Minibinder variants against an ABC transporter ATP-binding protein

Target, an ABC transporter ATP-binding protein: MSYPVKGEHLHKRFKNQIVLDDVSLTLQEGEIYGLIGPSGSGKTTLVRILLGLEKADSGNVELFEQRPTLNAFRSLGYMAQSDALYNELSAYQNLDFFASIQGMGGKEKKQRILEVAKSVDLEKDLKKNVAQFSGGMKRRLSLAAALVHSPRLYLLDEPTVGLDPMIRRNIWTLFHYLKGKGATIIVTTHVMDEVAQCDRVGLLSEGKIIAQGAPRDLMAQYGVPSVEEIFIAIEKEGAKK

Starting binder, 65 residues: MLDELRELFRNDPLAQKELERIEREVDEALAQGRFDDREEARENYLRVYFPEETLSRFRRRIEAR

The two are predicted to dock like this:
């Protein structure tokens, strides 16, 4: 039994505001897990804590099952909310740089760059300077950079934001392909159409995971036609009428 | 180690830009209270962006200089 990601009883307070209130999650190997919630629900803070880029006030984080080793970080593809690209370089030069950081070289690196560019529909744009890229093209290049070293765990912070529906669909096809190859993927999103693409979701609201499970099971449990209506149902209960 | 990497890669403009970006993220993290200690923040950020095999190669190159 393998847990690429395990967070246990995570608490985080900023000043007098509770940001995470006893948050636990465990990802299974080879699943797509959607962390769903509105802006300000704690998604980015949770992702940062799981990565070690922010300290929880209490609780534990384990990457790759109780042994967060050097190999755990080699197996990680991280895509932050904001793009970290070099606008003065071509798309190829950006991918070449990020692949080199991961220790790739030679013909294998060149082949992989072409492969990931194709997977995000940027193969024809590799020679273009990133300064010429639209926001959507930059987002796709950032995803390709996270893929280039073939990680087994992806932490993707709103990876489809700003993309039109067809490109979003193609990227989700890519995520399912990666899952089929054994990858584990955690995706943060506020786009409810994407919920059905996940094996499991965690609904994060006001610093708590208020529901967690397969989307179909959650909808059946709450008697609603969509995951969005679970948020509404829970909010009505909590509003004291 | 971040300071040692800056010196090791002083003639690599892209590596310098990446190390500067990482330091700015560390600056932001400290300003936001996410870490109390700069070296702890640096270590955590380097581990996210560089695999430890790569960092170990860098350490050996720094020590062999």
């Amino acid at each position: 039994m393998s847990y690429p990601v395990k967070g246990e009883h995570l608490h985080k307070r900023f000043k007098n505001q509770i940001v995470l209130d006893d948050v636990s999650l465990t990802l299974q190997e080879g699943e797509i897990y959607g962390l769903i919630g509105p802006s300000g629900s704690g998604k980015t803070t949770l992702v940062r804590i799981l990565l070690g880029l922010e300290k929880a006030d209490s609780g534990n984080v384990e990457l790759f099952e109780q042994r967060p080793t050097l190999n755990a970080f080699r197996s990680l593809g991280y895509m932050a909310q904001s793009d970290a690209l070099y606008n003065e370089l071509s798309a190829y030069q950006n991918l070449d740089f990020f692949a080199s950081i991961q220790g790739m070289g030679g013909k294998e690196k060149k082949q992989r760059i072409l492969e990931v560019a194709k997977s995000v529909d940027l193969e024809k744009d590799l020679k273009k300077n990133v300064a010429q890229f639209s926001g959507g093209m930059k987002r796709r290049l950032s995803l390709a950079a996270a893929l280039v070293h073939s990680p087994r765990l992806y932490l993707l912070d709103e990876p489809t934001v700003g993309l039109d529906p067809m490109i979003r669909r193609n990227i989700w096809t890519l995520f399912h392909y990666l899952k089929g190859k054994g990858a584990t993927i955690i995706v943060t999103t506020h786009v409810m159409d994407e919920v059905a693409q996940c094996d499991r979701v965690g609904l994060l609201s006001e610093g708590k995971i208020i529901a967690q499970g397969a989307p179909r099971d959650l909808m059946a449990q709450y008697g609603v036609p969509s995951v969005e209506e679970i948020f509404i149902a829970i909010e009505k209960e909590g509003a004291k009428k | 180690m971040l300071d040692e990497l800056r010196e090791l890669f002083r003639n690599d403009p892209l590596a310098q830009k990446e190390l500067e970006r990482i330091e700015r993220e560390v600056d932001e993290a400290l300003a936001q209270g996410r870490f109390d200690d700069r070296e702890e923040a640096r270590e955590n950020y380097l581990r996210v962006y560089f695999p430890e095999e790569t960092l170990s190669r860098f350490r050996r190159r720094i020590e062999a200089r």

The site included the target loop from Gly52 to Lys55, a patch around Phe73 and Tyr78, and a largely hydrophobic surface formed by Tyr86, Leu89, Phe97 and Ile101. All complexes were modelled and all binding outcomes predicted from them, with nothing measured. Mutations were made in the binder, each on the best design so far, initially the starting sequence.

1. E40N replaced Glu40 in helix 3, which lay against target Lys55 and formed a salt bridge with it. With this mutation included, the binder was predicted to fall far short of the starting design. No reliable pose emerged. The shorter, neutral asparagine probably failed to replace the charge pairing.

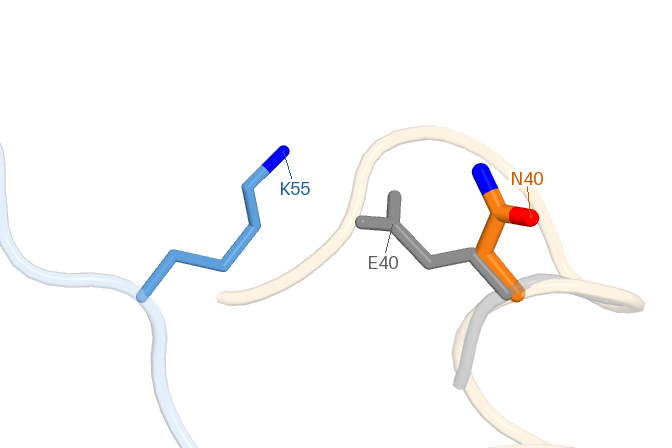
E40N laid onto the earlier design's pose, with the old side chain in gray, the new one in orange and target Lys55 in blue. The close-ups each come from a single predicted structure, whose polar contacts are dashed; some don't hold up in repeat predictions, and the text doesn't count them.

2. Y45V changed Tyr45 in helix 3, which rested on target Leu53. Relative to the starting design, it greatly weakened the predicted association. The binder could not be placed with confidence. Valine lacks both the reach and the hydroxyl of tyrosine, and either loss could have mattered.

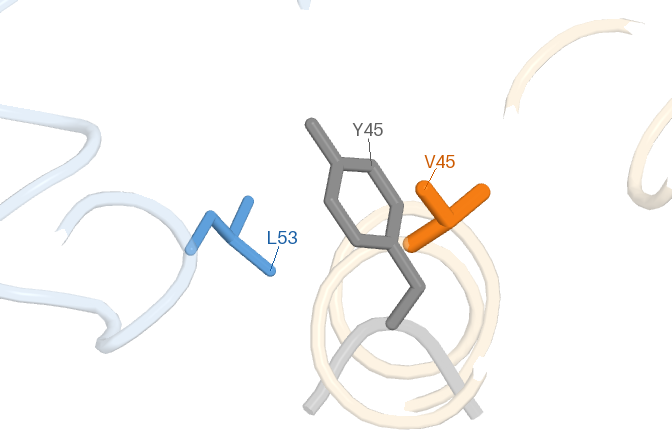
Y45V beside target Leu53.

3. E40R put arginine in place of the glutamate paired with target Lys55. Once it was made, the binder was expected to grip far more loosely than the starting design. Its pose was uncertain. Arginine might repel the lysine, but neutral asparagine had also fared badly, making the lost salt bridge the likely common cause.

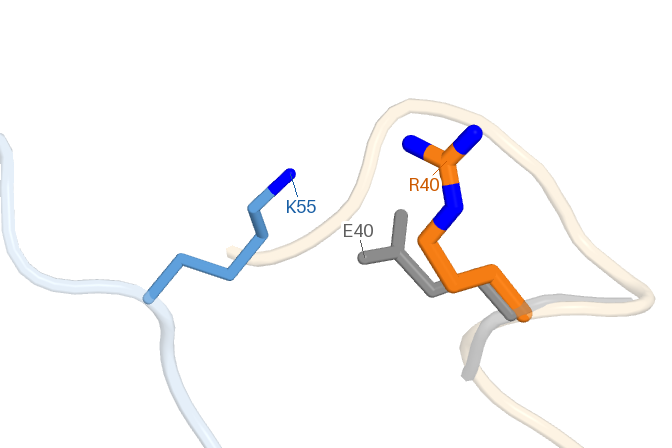
E40R laid onto the earlier design's pose, with target Lys55.

4. L14K replaced Leu14 in helix 2, which nestled against target Leu89 and Phe97. With lysine, the modelled binder appeared to bind much less tightly. There was no dependable complex to inspect, but burying a charge among these hydrophobic side chains would probably be costly.

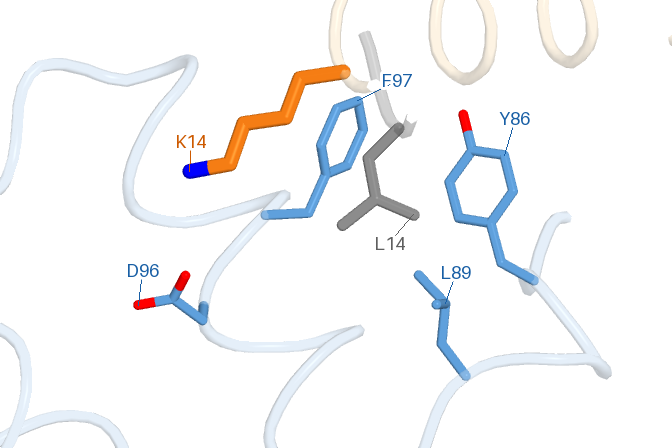
L14K with target Tyr86, Leu89, Asp96 and Phe97.

5. F35G removed the side chain of Phe35, a binder loop residue lying across target Leu53, Glu54 and Lys55. Against the starting design, it was predicted to leave a far poorer binder. No convincing pose was found. Glycine presumably gave up the packing and made the loop more flexible.

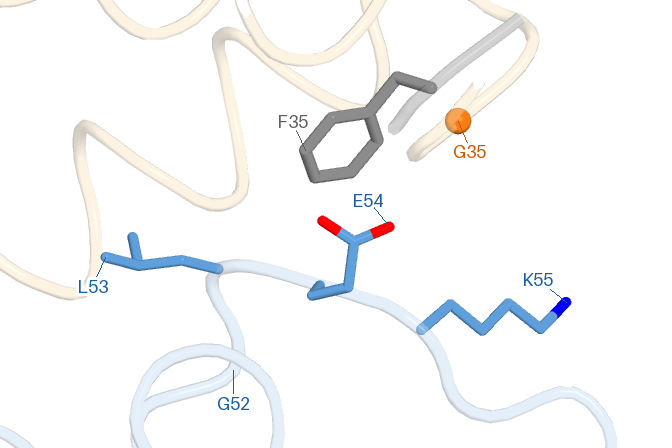
F35G beside the target loop from Gly52 to Lys55.

6. Y45F removed only the hydroxyl from the tyrosine resting on target Leu53. Carrying this mutation, the binder was predicted to underperform the starting design by a wide margin. Its placement was unresolved. Since neither phenylalanine nor valine could stand in, the hydroxyl probably mattered, although the starting contacts showed no hydrogen bond for it.

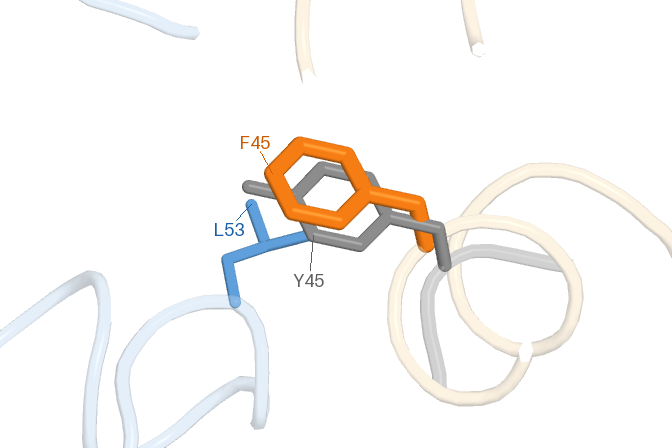
Y45F beside target Leu53.

7. E53Q neutralized binder Glu53 in helix 4, which only grazed target Arg74. The predicted association was essentially unaltered, and the starting sequence remained the best design so far. Glutamine brushed target Leu70 and Arg74, suggesting a position too peripheral for its charge to count for much.

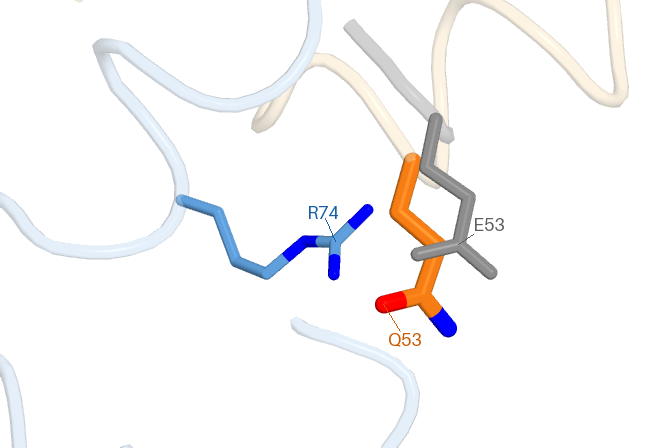
E53Q near target Arg74.

8. R34Y replaced Arg34 in the binder loop. This arginine touched target Glu54 and the like-charged Arg48, and hydrogen bonded to the backbone of target Leu53. After the change, the predicted grip was far looser than that of the starting design. No trustworthy pose resulted. The rigid ring may have fitted poorly, outweighing any relief from charge repulsion.

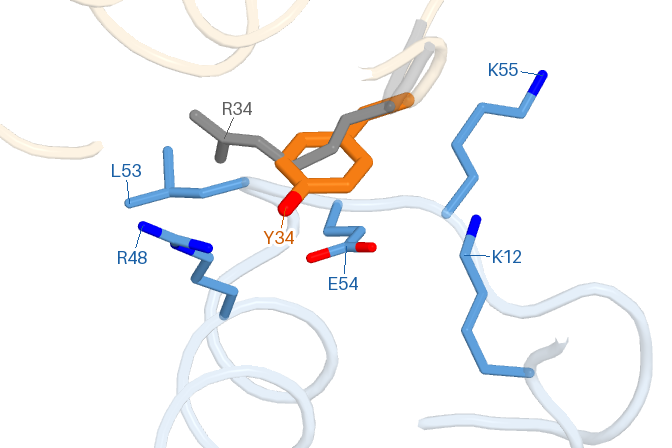
R34Y laid onto the earlier design's pose, with target Lys12, Arg48, Leu53, Glu54 and Lys55.

9. P51G changed Pro51, which sat between helices 3 and 4 and leaned on target Gln102. With glycine, the modelled binder appeared to bind more tightly, and this variant became the best design so far. Gly51 made no lasting target contact, but binder Asn44 gained a hydrogen bond to the backbone of target Gly52. A more flexible turn may have let helix 3 settle better.

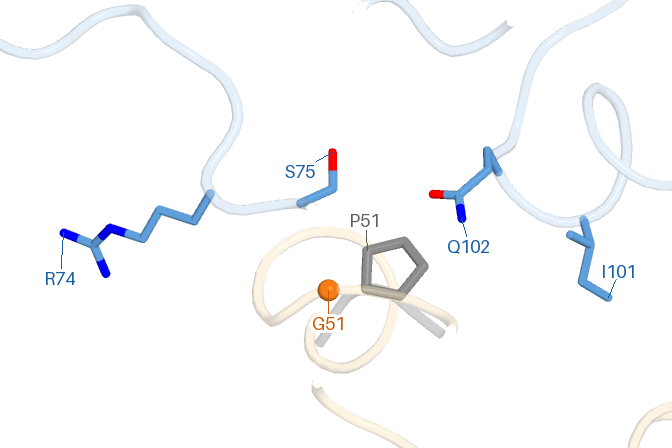
P51G with target Arg74, Ser75, Ile101 and Gln102.

10. A15M lengthened Ala15 in helix 2, which scarcely reached target Phe97. Against the best design so far, it was predicted to give a far better binder, and it was kept alongside P51G. Met15 packed against target Ile101, as binder Thr54 now did too. The long, flexible side chain probably covered hydrophobic surface beyond the reach of alanine.

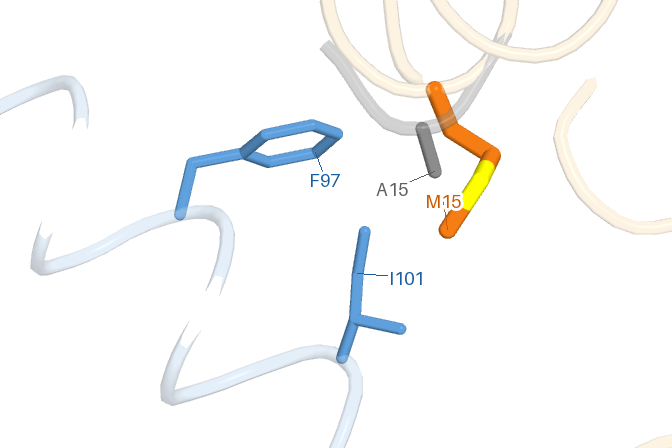
A15M with target Phe97 and Ile101.

11. F50T replaced Phe50 in helix 3, which contacted target Ile101 and hydrogen bonded through its backbone to target Gln102. With threonine included, the binder was predicted to track the best design so far closely, and the mutation was not kept. Both contacts survived, suggesting that the ring was dispensable. Elsewhere, binder Glu18 gained packing against target Ile101, while binder Arg57 lost its hydrogen bond to that residue's backbone.

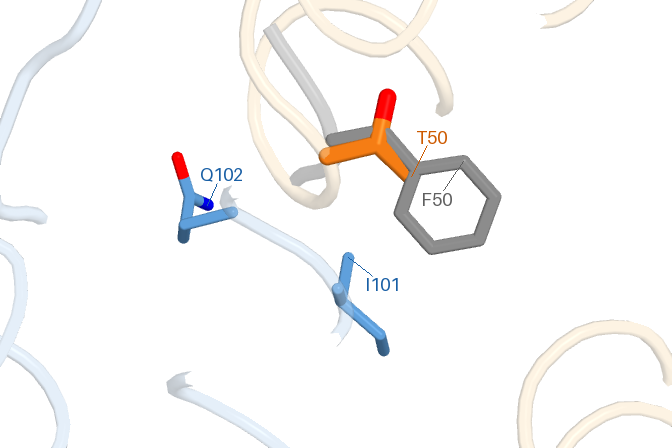
F50T with target Ile101 and Gln102.

12. R47I changed Arg47 in helix 3, which lay against target Phe73. Relative to the best design so far, the computed association hardly changed, so arginine stayed. Isoleucine met the same ring, which suggested that this contact relied on hydrocarbon surface more than on charge.

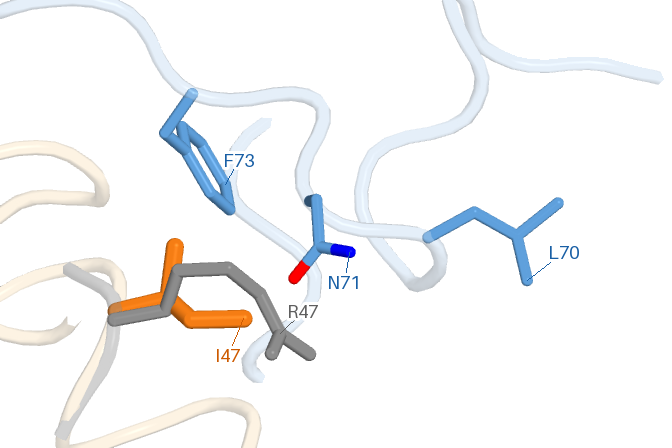
R47I with target Leu70, Asn71 and Phe73.

13. F35M put methionine in place of the ring spanning target Leu53, Glu54 and Lys55. Once it was made, the binder was expected to grip more tightly than the best design so far, and the mutation was carried forward. Met35 kept the same partners. Binder Asp36 gained a salt bridge with target Lys55, and binder Thr54 a hydrogen bond to target Gln102. In exchange, binder Glu40 lost its packing against that lysine, and binder Tyr49 its backbone hydrogen bond to that glutamine. Unlike glycine, methionine may have preserved the packing while letting the loop adjust.

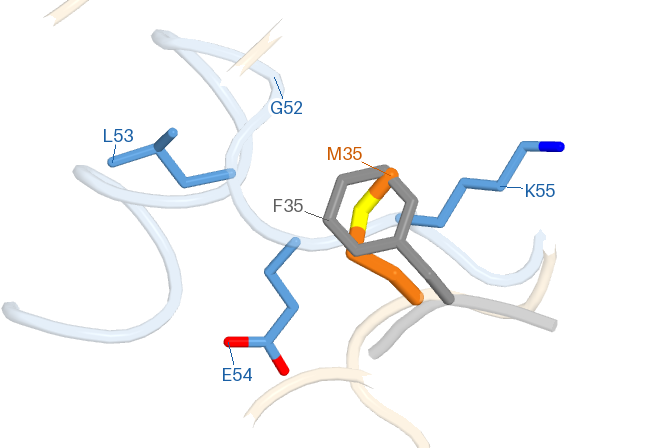
F35M beside the target loop from Gly52 to Lys55.

14. E23D shortened Glu23 in helix 2, which had no persistent contact with the target. With aspartate, the modelled binder appeared to bind about as tightly, and the change was set aside. Asp23 also stayed clear of the target, as might be expected for a conservative swap outside the interface.

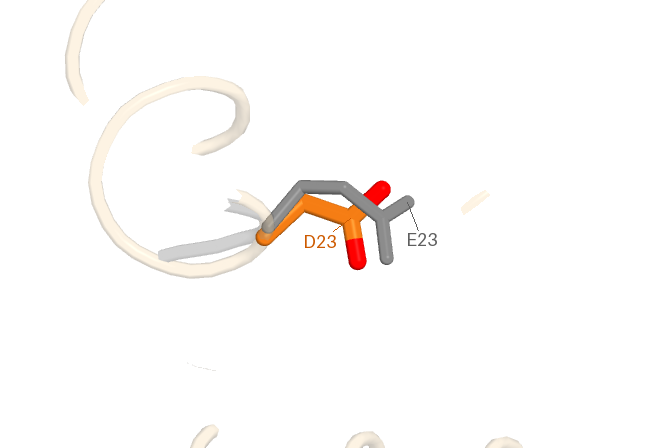
E23D, with no target residue close enough to be drawn.

15. F50V put valine in place of the phenylalanine that contacted target Ile101 and Gln102. Against the best design so far, binding was predicted to be essentially unchanged, and Phe50 was retained. Valine kept the backbone hydrogen bond to Gln102 but no longer reached Ile101, while binder Met15 gained contact with target Phe97. As with threonine, the backbone seemed to matter more than the side chain.

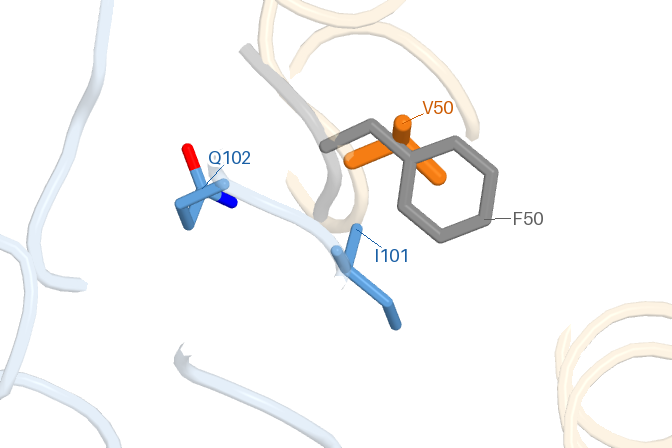
F50V with target Ile101 and Gln102.

16. R34N replaced Arg34, which still touched target Arg48 and Glu54 and by now shared a backbone-to-backbone hydrogen bond with target Lys55. With asparagine included, the binder was predicted to roughly match the best design so far, and the mutation was not adopted. Asn34 kept the Glu54 and Lys55 contacts but left Arg48, which gained a hydrogen bond with binder Tyr45. The positive charge thus seemed unnecessary, pointing to shape as the trouble with tyrosine, although that variant was made on an earlier design.

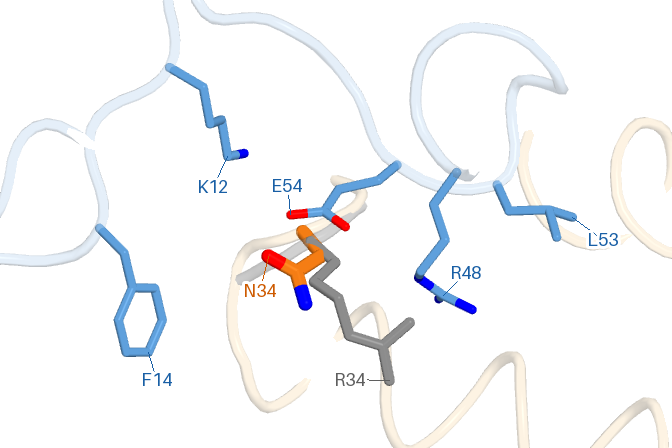
R34N with target Lys12, Phe14, Arg48, Leu53 and Glu54.

17. N44L replaced Asn44 in helix 3, which sat against target Gly52 and hydrogen bonded to its backbone. Relative to the best design so far, it sharply weakened the predicted association and was dropped. Leu44 only skimmed target Gly52 and Thr69, and binder Met35 lost contact with target Leu53. Leucine is similar in size, but its side chain cannot hydrogen bond, which probably loosened the hold on this loop.

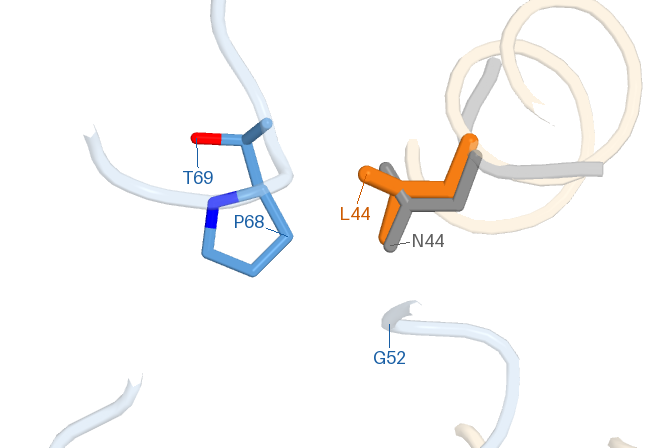
N44L with target Gly52, Pro68 and Thr69.

The best design overall carried A15M+F35M+P51G and was predicted, with a confidently modelled interface, to bind far better than the start.

Final binder: MLDELRELFRNDPLMQKELERIEREVDEALAQGRMDDREEARENYLRVYFGEETLSRFRRRIEAR

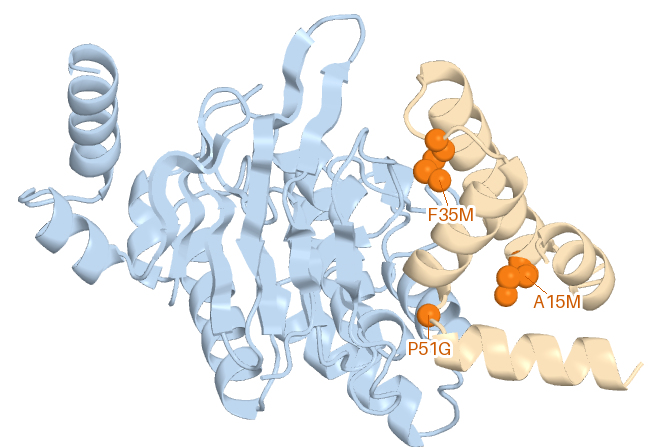
The final complex, with the target in pale blue, the binder in pale orange and the side chains that differ from the start as orange spheres.

The predictions favored a binder that held two regions of the target. On the hydrophobic surface, they favored substantial nonpolar side chains: binder Leu14 against target Leu89 and Phe97, and binder Met15 against target Ile101. Along the target loop from Gly52 to Lys55, they favored packing combined with specific polar groups, supplied by the binder's flexible Met35, acidic Glu40, hydrogen-bonding Asn44 and Tyr45, which in the final model bonded to the backbone of target Leu53. Between these regions, binder Val48 and Tyr49 covered target Tyr78 but were never varied.

Glycine was preferred to proline at binder position 51, while positions 23, 47, 50 and 53 tolerated the substitutions tried. The changes to avoid, by these predictions, were lysine at 14, tyrosine at 34, glycine at 35, and loss of the acid at 40, the amide at 44 or the hydroxyl at 45.